The target is the divalent-cation tolerance protein CutA from Hyphomonadaceae.

Target sequence: MTELLLIRVNCPTQELAYRLAEATVDGRLAACANIEGPIRTIYRWEGKLARDEEYVLWLKATEELWPDLETLIIALHPADTPAILAFPIANAPEKFAKWVKGEVSVS

Starting nanobody, numbered sequentially along its chain: QLQLVESGGGLVQAGGSMRLSCAASGFTLDLYTGWHRQAPGKQRELVAKIIRGKTYYDDSVKGRFTISRDNTKNTVYLQMNSLKVEDTAVYYCAALELRDNRYYVYWGQGTQVTVSS

Here is the predicted structure of the unmutated complex.
Amino acid sequence: MTELLLIRVNCPTQELAYRLAEATVDGRLAACANIEGPIRTIYRWEGKLARDEEYVLWLKATEELWPDLETLIIALHPADTPAILAFPIANAPEKFAKWVKGEVSVS
Amino acid sequence: QLQLVESGGGLVQAGGSMRLSCAASGFTLDLYTGWHRQAPGKQRELVAKIIRGKTYYDDSVKGRFTISRDNTKNTVYLQMNSLKVEDTAVYYCAALELRDNRYYVYWGQGTQVTVSS
């Protein structure tokens, strides 16, 4: 059964966040996109603490199109292993949920 | 008709080799082609990809699998050597087409690879 997803993508630049937002929405893989940033990112890499400035892309989408979304994001993202997380949306107003499902491609 | 068609799967003994093919029709392979796999009860995972001439491999297959593309046949291949039982899965090819400033994602129907001990 296809349900709604909220997808979070870490982007190293604002330009990438915009490019992914436009590609996913125009391609009807996501209903809408929100971009936040800059954010501070802290993580360990090869045993050392690293700090970066990044941007966050949020997408409203569906479980049915997750494989397509993941594929597009991986193809355009410069990282070998981009930070992409999909969260199931437990509840949404019926009108909003119908709008999301209507905006994305099923074929 | 726009489609990707996988072939070459089947049953193989552990340690053996197999080559998968994925032929595109109705569009030209260009920006991105990749192989994914899905074992029963697991999420579909990326195995290997070609993007803008560069190849990438999941750590679990690095050194054993090779992805390649023949542009004259509009076909991408996955050469799988030293196969292990854990490589058993349905293998799907994926491709990305940029047309009129819009990206289209295509998937094949999948081909079963079964590695027996």
């Amino acid at each position: 059964m296809t349900e709604l997803l909220l997808i979070r993508v870490n982007c190293p630049t604002q330009e990438l966040a915009y490019r992914l937002a436009e590609a996913t929405v125009d391609g009807r893989l996501a209903a809408c996109a929100n971009i936040e940033g800059p954010i501070r990112t802290i993580y360990r890499w090869e045993g050392k603490l690293a700090r970066d400035e990044e941007y966050v892309l949020w997408l409203k989408a569906t479980e049915e199109l997750w494989p397509d979304l993941e594929t597009l994001i991986i193809a355009l993202h410069p990282a070998d292993t981009p930070a992409i997380l999909a969260f199931p949306i437990a509840n949404a107003p019926e009108k909003f949920a119908k709008w999301v499902k209507g905006e994305v491609s099923v074929s | 008709q726009l489609q990707l068609v996988e072939s070459g799967g089947g049953l193989v003994q552990a340690g053996g080799s197999m080559r998968l093919s994925c032929a595109a029709s109705g569009f030209t392979l260009d920006l991105y082609t990749g192989w994914h796999r899905q074992a029963p009860g697991k999420q579909r995972e990326l195995v290997a990809k070609i993007i803008r001439g560069k190849t990438y491999y999941d750590d679990s297959v690095k050194g054993r699998f090779t992805i390649s593309r023949d542009n004259t046949k509009n076909t991408v291949y996955l050469q799988m050597n030293s196969l292990k039982v854990e490589d058993t899965a349905v293998y799907y090819c994926a491709a990305l087409e940029l047309r009129d400033n819009r990206y289209y994602v295509y998937w094949g129907q999948g081909t079963q690879v079964t590695v027996s001990s």

All structures here are computed, so read every effect on binding as a prediction rather than a measurement.

The first mutant makes three substitutions in the binder: Leu29→Asp and Tyr32→Pro in CDR1, and Tyr56→Asn in CDR2. Leu29 has no lasting contact with the target, Tyr32 rests against target Thr71 and Ala75, and Tyr56 against target Asp80. In simulations of the complex, this mutant is predicted to bind about as favorably as the starting design, which remains the running best. Pro32 keeps only Ala75, and Asn56 just grazes target Asp80 and Thr81. Binder Tyr103 loses target Leu72, while binder Leu96 gains target Ala75 and Leu76, which may offset the losses.

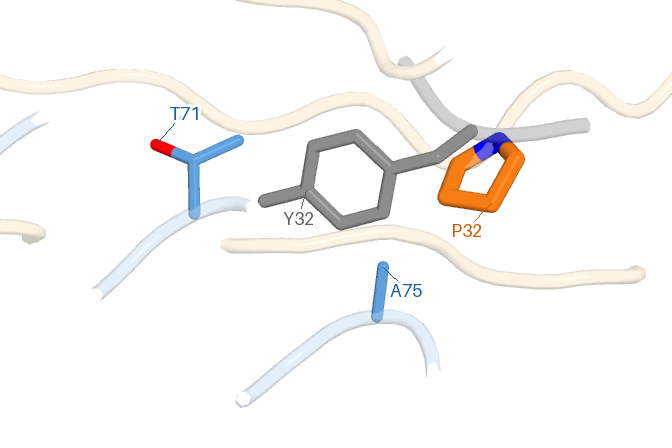
Tyr32→Pro beside target Thr71 and Ala75, with the old side chain in gray, the new one in orange and target residues in blue. Each close-up shows one of several predicted models, with close polar atoms joined by dashes; the discussion ignores those that don't recur across predictions.

Tyr103→Met replaces a CDR3 ring that lies against target Ala23, Leu72 and Leu76 with a flexible, nonpolar chain. The binder is now predicted to bind far less readily, and the substitution is dropped. No reliable bound arrangement emerges, so there are no new contacts to read. Nonpolar character alone appears insufficient for this patch of helical surface.

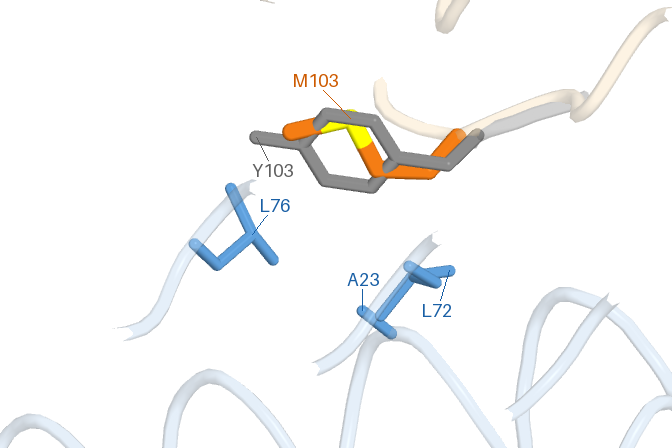
Tyr103→Met with target Ala23, Leu72 and Leu76.

The next mutant combines Leu29→Asp, Leu31→Gln and Tyr32→Pro in CDR1. Binder Leu29 makes no steady contact, Leu31 brushes target Leu76, and Tyr32 covers target Thr71 and Ala75. Compared with the running best, the combination is predicted to reduce affinity greatly, and it is set aside. The model cannot place the binder with confidence. Two substitutions are shared with the first mutant, so the difference could come from adding Gln31, omitting Asn56, or both.

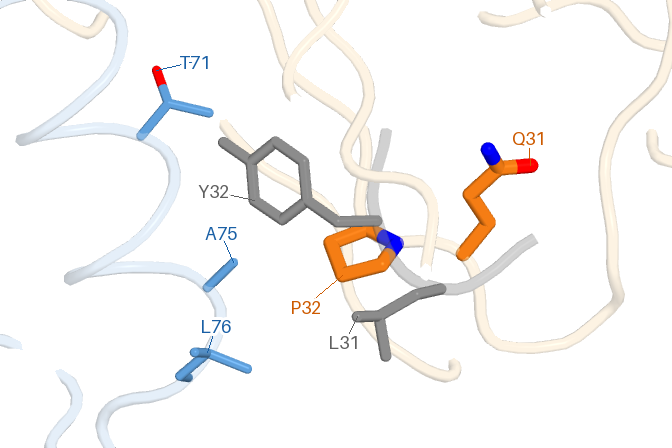
Tyr32→Pro and Leu31→Gln near target Thr71, Ala75 and Leu76.

Leu96→Ile alters a CDR3 residue that touches target Leu72. In the modeled complex, this mutant is predicted to bind more favorably, and it becomes the running best. Ile96 reaches both Thr71 and Leu72 of the target, while binder Val105 gives up Thr71. Isoleucine is as large as leucine but branches closer to the backbone, so the gain plausibly reflects a better fit against the helix.

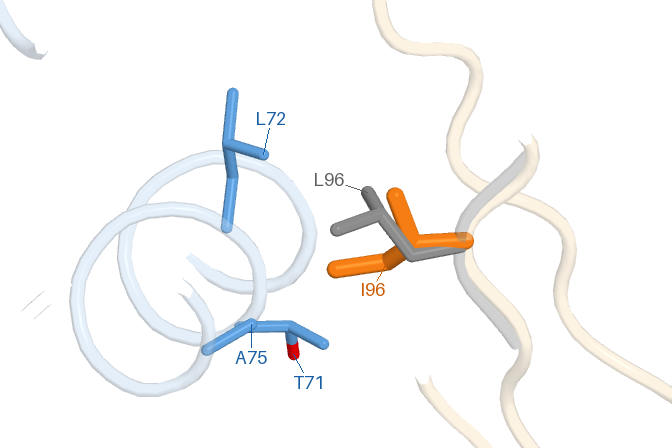
Leu96→Ile against target Thr71, Leu72 and Ala75.

With Ile96 carried forward, Arg52→Lys in CDR2 joins Ala94→Val and Tyr103→Arg in CDR3. Arg52 skims target Ala75 and Leu76, Ala94 skims target Thr71, and Tyr103 sits on target Ala23, Leu72 and Leu76. The resulting binder is expected to bind far less readily and is discarded. Its position on the target is uncertain. Putting a charge on a nonpolar patch is a reasonable suspect, but none of the three substitutions is tested alone.

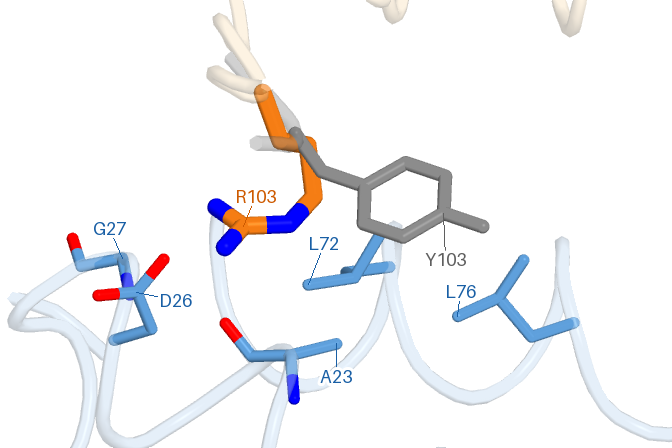
Tyr103→Arg, with the mutant laid onto the earlier design's pose, near target Ala23, Asp26, Gly27, Leu72 and Leu76.

Tyr32→Pro now comes by itself, removing the ring that meets target Thr71 and Ala75. It is predicted to reduce affinity sharply relative to the running best, so Tyr32 stays. No dependable complex is found. Proline offers less surface and restricts the backbone, yet the first mutant tolerates it, so its cost apparently depends on the rest of the sequence.

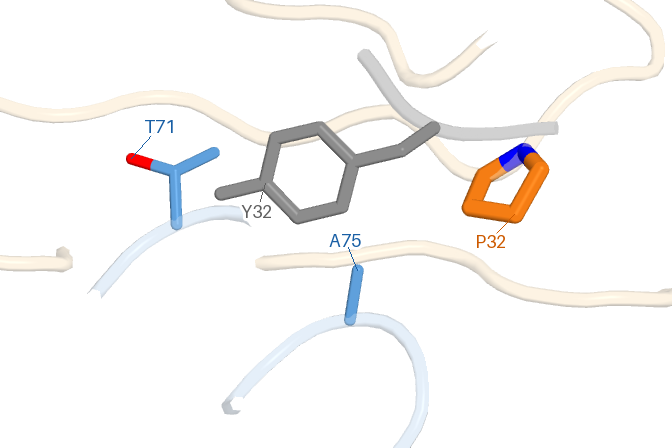
Tyr32→Pro next to target Thr71 and Ala75.

Lys49→Phe puts an aromatic ring in CDR2, where the lysine leans on target Ile74. In simulations, this mutant is predicted to bind much less favorably than the running best, and it is not kept. Phe49 still touches Ile74, binder His36 gains a hydrogen bond to target Thr71, and binder Arg102 loses contact with target Gly27. These modest shifts do not explain so large a drop.

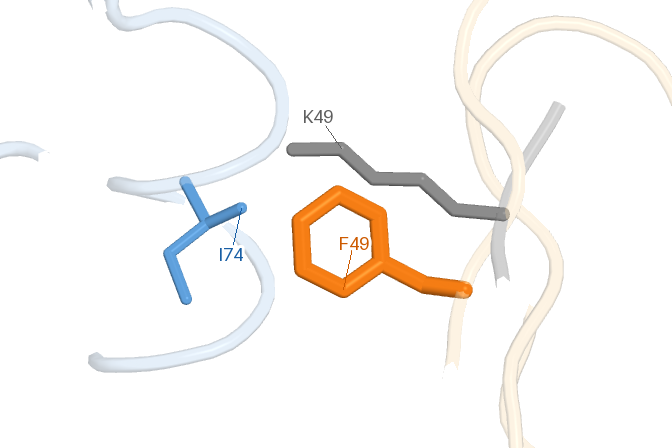
Lys49→Phe beside target Ile74.

Tyr104→Arg changes a CDR3 residue with no persistent target contact. The binder is predicted to bind about as before, and the running best is unchanged. Arg104 also makes no regular contact, which probably explains why such different chemistry matters so little.

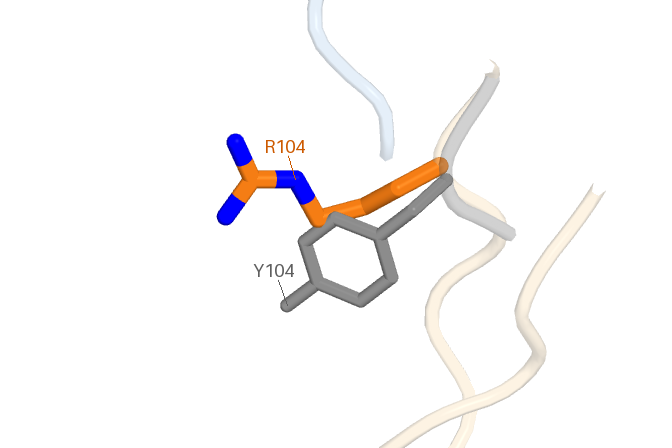
Tyr104→Arg, with no target residue close enough to be drawn.

Ile96→Arg brings a long, charged side chain to the position touching target Thr71 and Leu72. Compared with the running best, it is predicted to weaken affinity severely, and Ile96 is retained. The binder has no convincing placement. A site that accommodates leucine and isoleucine probably lacks both room for arginine and a way to satisfy its charge.

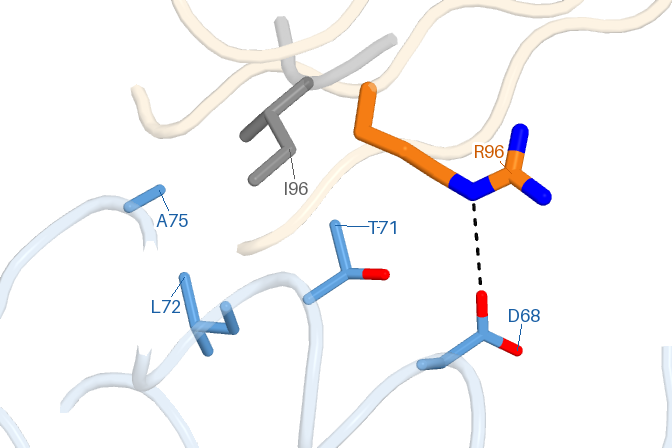
Ile96→Arg among target Asp68, Thr71, Leu72 and Ala75.

Val105→Lys lengthens a CDR3 side chain that rests on target Asp68 and makes it positive. The modeled mutant is expected to bind far less favorably than the running best and is dropped. No trustworthy structure results. Although a nearby aspartate suggests a salt bridge, opposite charges help only when geometry lets them pair, and compact valine may simply fit better.

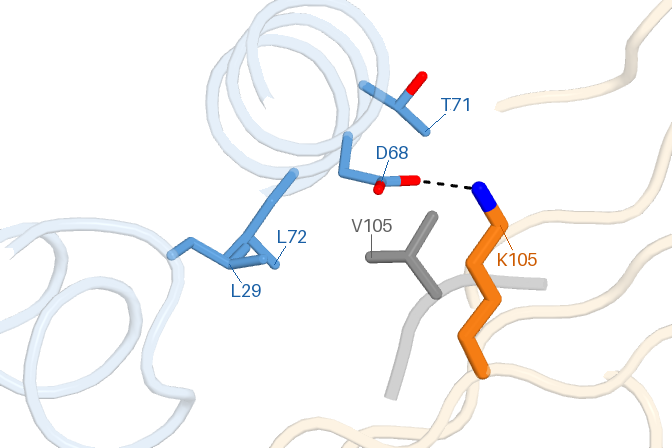
Val105→Lys with target Leu29, Asp68, Thr71 and Leu72.

Tyr103→Asp exchanges the ring on target Ala23, Leu72 and Leu76 for a short acid. The binder is now computed to bind much less readily, so tyrosine stays. The binding mode is unresolved. Aspartate would cover little of this patch, and stripping water from a carboxylate beside nonpolar residues is generally costly.

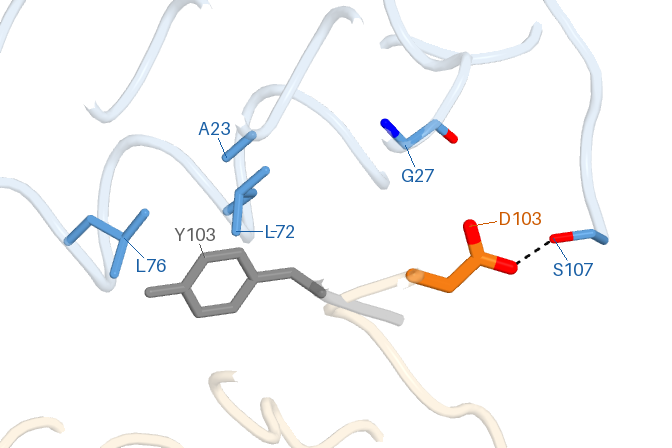
Tyr103→Asp near target Ala23, Gly27, Leu72 and Leu76.

Tyr103→Leu offers a branched hydrocarbon to the same three target residues. Relative to the running best, it is predicted to lower affinity greatly and is not adopted. The model finds no clear position for the binder. As with methionine, the result suggests that the patch needs something more of tyrosine, perhaps its reach or its flat face.

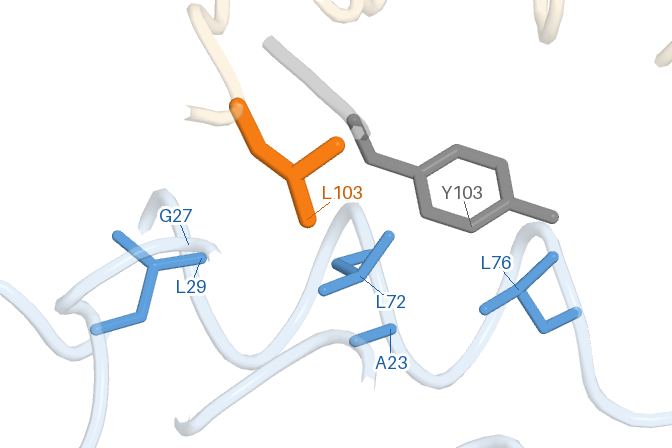
Tyr103→Leu near target Ala23, Gly27, Leu29, Leu72 and Leu76.

Arg52→Gly and Tyr56→Ser in CDR2 come together with Tyr104→Arg. In the running best, Arg52 lightly touches target Ala75 and Leu76, Tyr56 only grazes target Asp80, and Tyr104 has no stable contact. In simulations, the triple mutant is predicted to bind more favorably, and all three substitutions pass into the running best. None of the new residues holds a steady contact, but binder Ile51 gains one with target Ile74. Trimming two bulky side chains may let CDR2 settle against the helix. Tyr104→Arg is neutral alone, which points toward the CDR2 pair without singling out either.

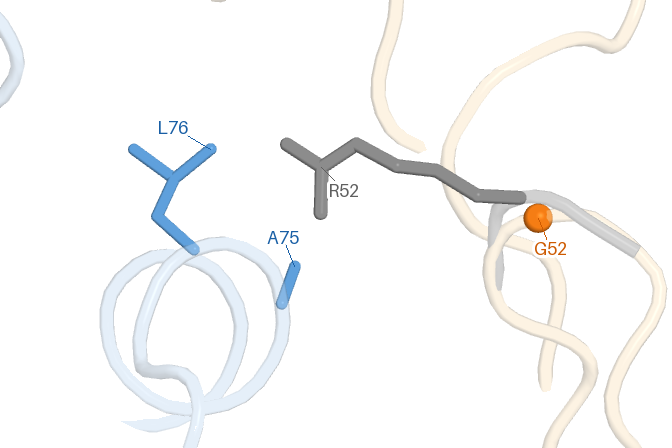
Arg52→Gly beside target Ala75 and Leu76.

Tyr103→Asn replaces a tyrosine that now hydrogen-bonds to target Arg19 as well as covering target Ala23, Leu72 and Leu76. This binder is predicted to bind far less readily and is set aside. Its bound structure cannot be assigned with confidence. Asparagine can form hydrogen bonds, but it is probably too short to span the patch and reach Arg19.

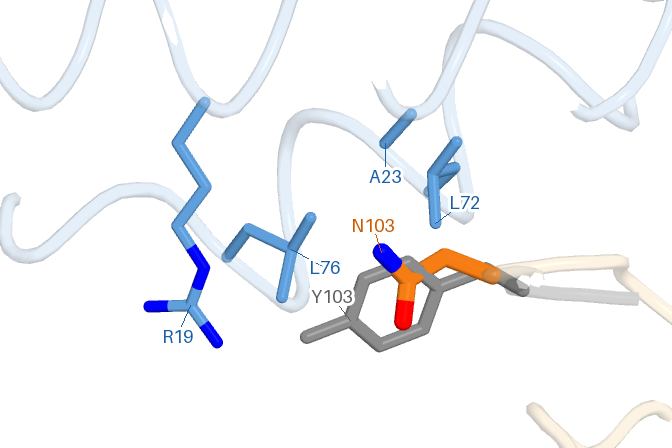
Tyr103→Asn with target Arg19, Ala23, Leu72 and Leu76.

Tyr32→Pro is tried alongside the remodeled CDR2, with Tyr32 still lying on target Thr71 and Ala75. Compared with the running best, it is predicted to reduce affinity steeply and is not carried forward. No well-defined complex appears. Whatever compensates for proline in the first mutant seems to be absent here too.

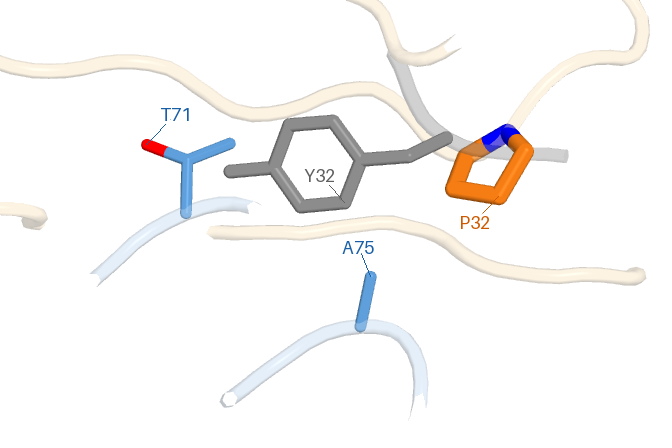
Tyr32→Pro facing target Thr71 and Ala75.

Tyr103→Leu also returns in this background, removing both the hydroxyl near target Arg19 and the ring over target Ala23, Leu72 and Leu76. In simulations, the mutant is predicted to bind much less favorably than the running best, and Tyr103 remains. The binder again lacks a reliable placement, suggesting that the CDR2 changes have not eased its dependence on this tyrosine.

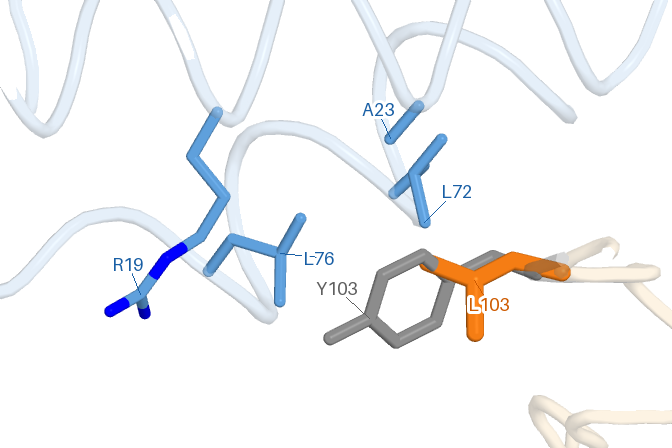
Tyr103→Leu with target Arg19, Ala23, Leu72 and Leu76.

Ile51→Lys swaps the CDR2 residue touching target Ile74 for a longer, positively charged one. The binder is now predicted to bind more readily and becomes the running best. Lys51 lies along target Ala75 and hydrogen-bonds to the backbone of target Ile74 and His77. Here the helix gives way to a loop, and carbonyls exposed at a helix end are likely good partners for an ammonium group. Binder Lys49 also gains a salt bridge and a backbone hydrogen bond with target Asp80, and binder Tyr32 picks up target Ile74, while Ile96 loses target Thr71. The benefit may be spread across this network.

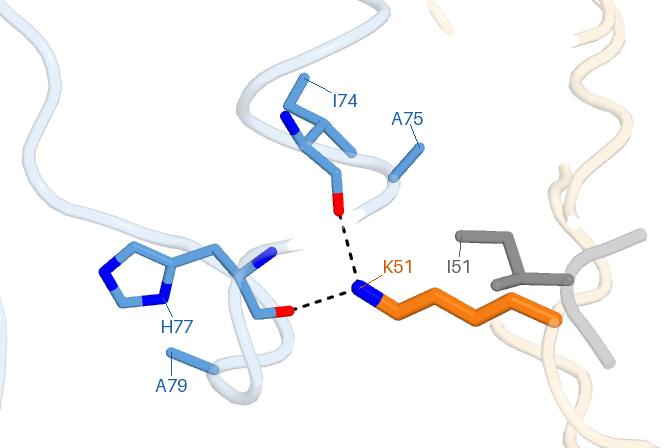
Ile51→Lys among target Ile74, Ala75, His77 and Ala79.

The best design overall carries Ile51→Lys, Arg52→Gly, Tyr56→Ser, Leu96→Ile and Tyr104→Arg. It is predicted to bind far better than the starting design, and its interface is modeled with confidence.

Final sequence: QLQLVESGGGLVQAGGSMRLSCAASGFTLDLYTGWHRQAPGKQRELVAKIKGGKTSYDDSVKGRFTISRDNTKNTVYLQMNSLKVEDTAVYYCAAIELRDNRYRVYWGQGTQVTVSS

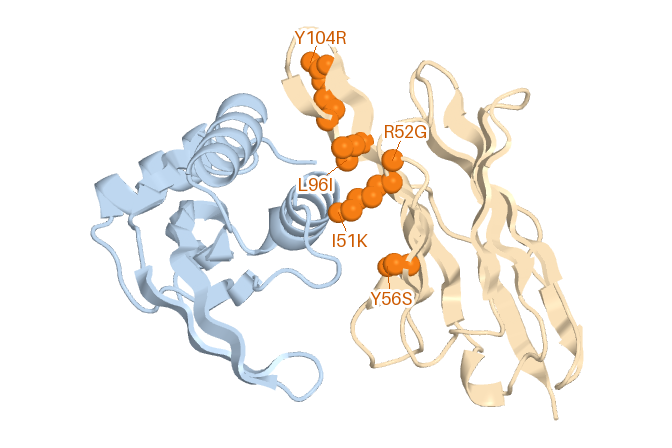
The whole final complex, with the target in pale blue, the binder in pale orange and side chains that differ from the start as orange spheres.

The predictions favor a binder that covers the target helix from Pro67 to Leu76 with well-fitted, largely nonpolar side chains. Binder position 103 prefers tyrosine, which spans target Ala23, Leu72 and Leu76 and hydrogen-bonds to Arg19. Position 96 prefers isoleucine, which in the final model meets target Leu72 and Ala75. Compact Val105 sits on target Asp68 and Thr71, and Tyr32 covers target Thr71, Ile74 and Ala75.

At the end of that helix, the predictions favor lysines at binder positions 51 and 49, for the target backbone and Asp80 respectively. Small residues at 52 and 56 are favored as part of a combination, with Ser56 ultimately hydrogen-bonding to target Asp80. Other contacts are present but untested by substitution: binder Arg102 forms a salt bridge with target Asp26, Trp107 meets target Pro67 and hydrogen-bonds to Asp68, and Leu46 touches target Ile74. Binder position 104 accepts either tyrosine or arginine.

The predictions disfavor trading the binder's Tyr103 for aliphatic, short polar or acidic residues, placing long positive side chains at 96 or 105, putting phenylalanine at 49 and, in most backgrounds tried, introducing proline at 32.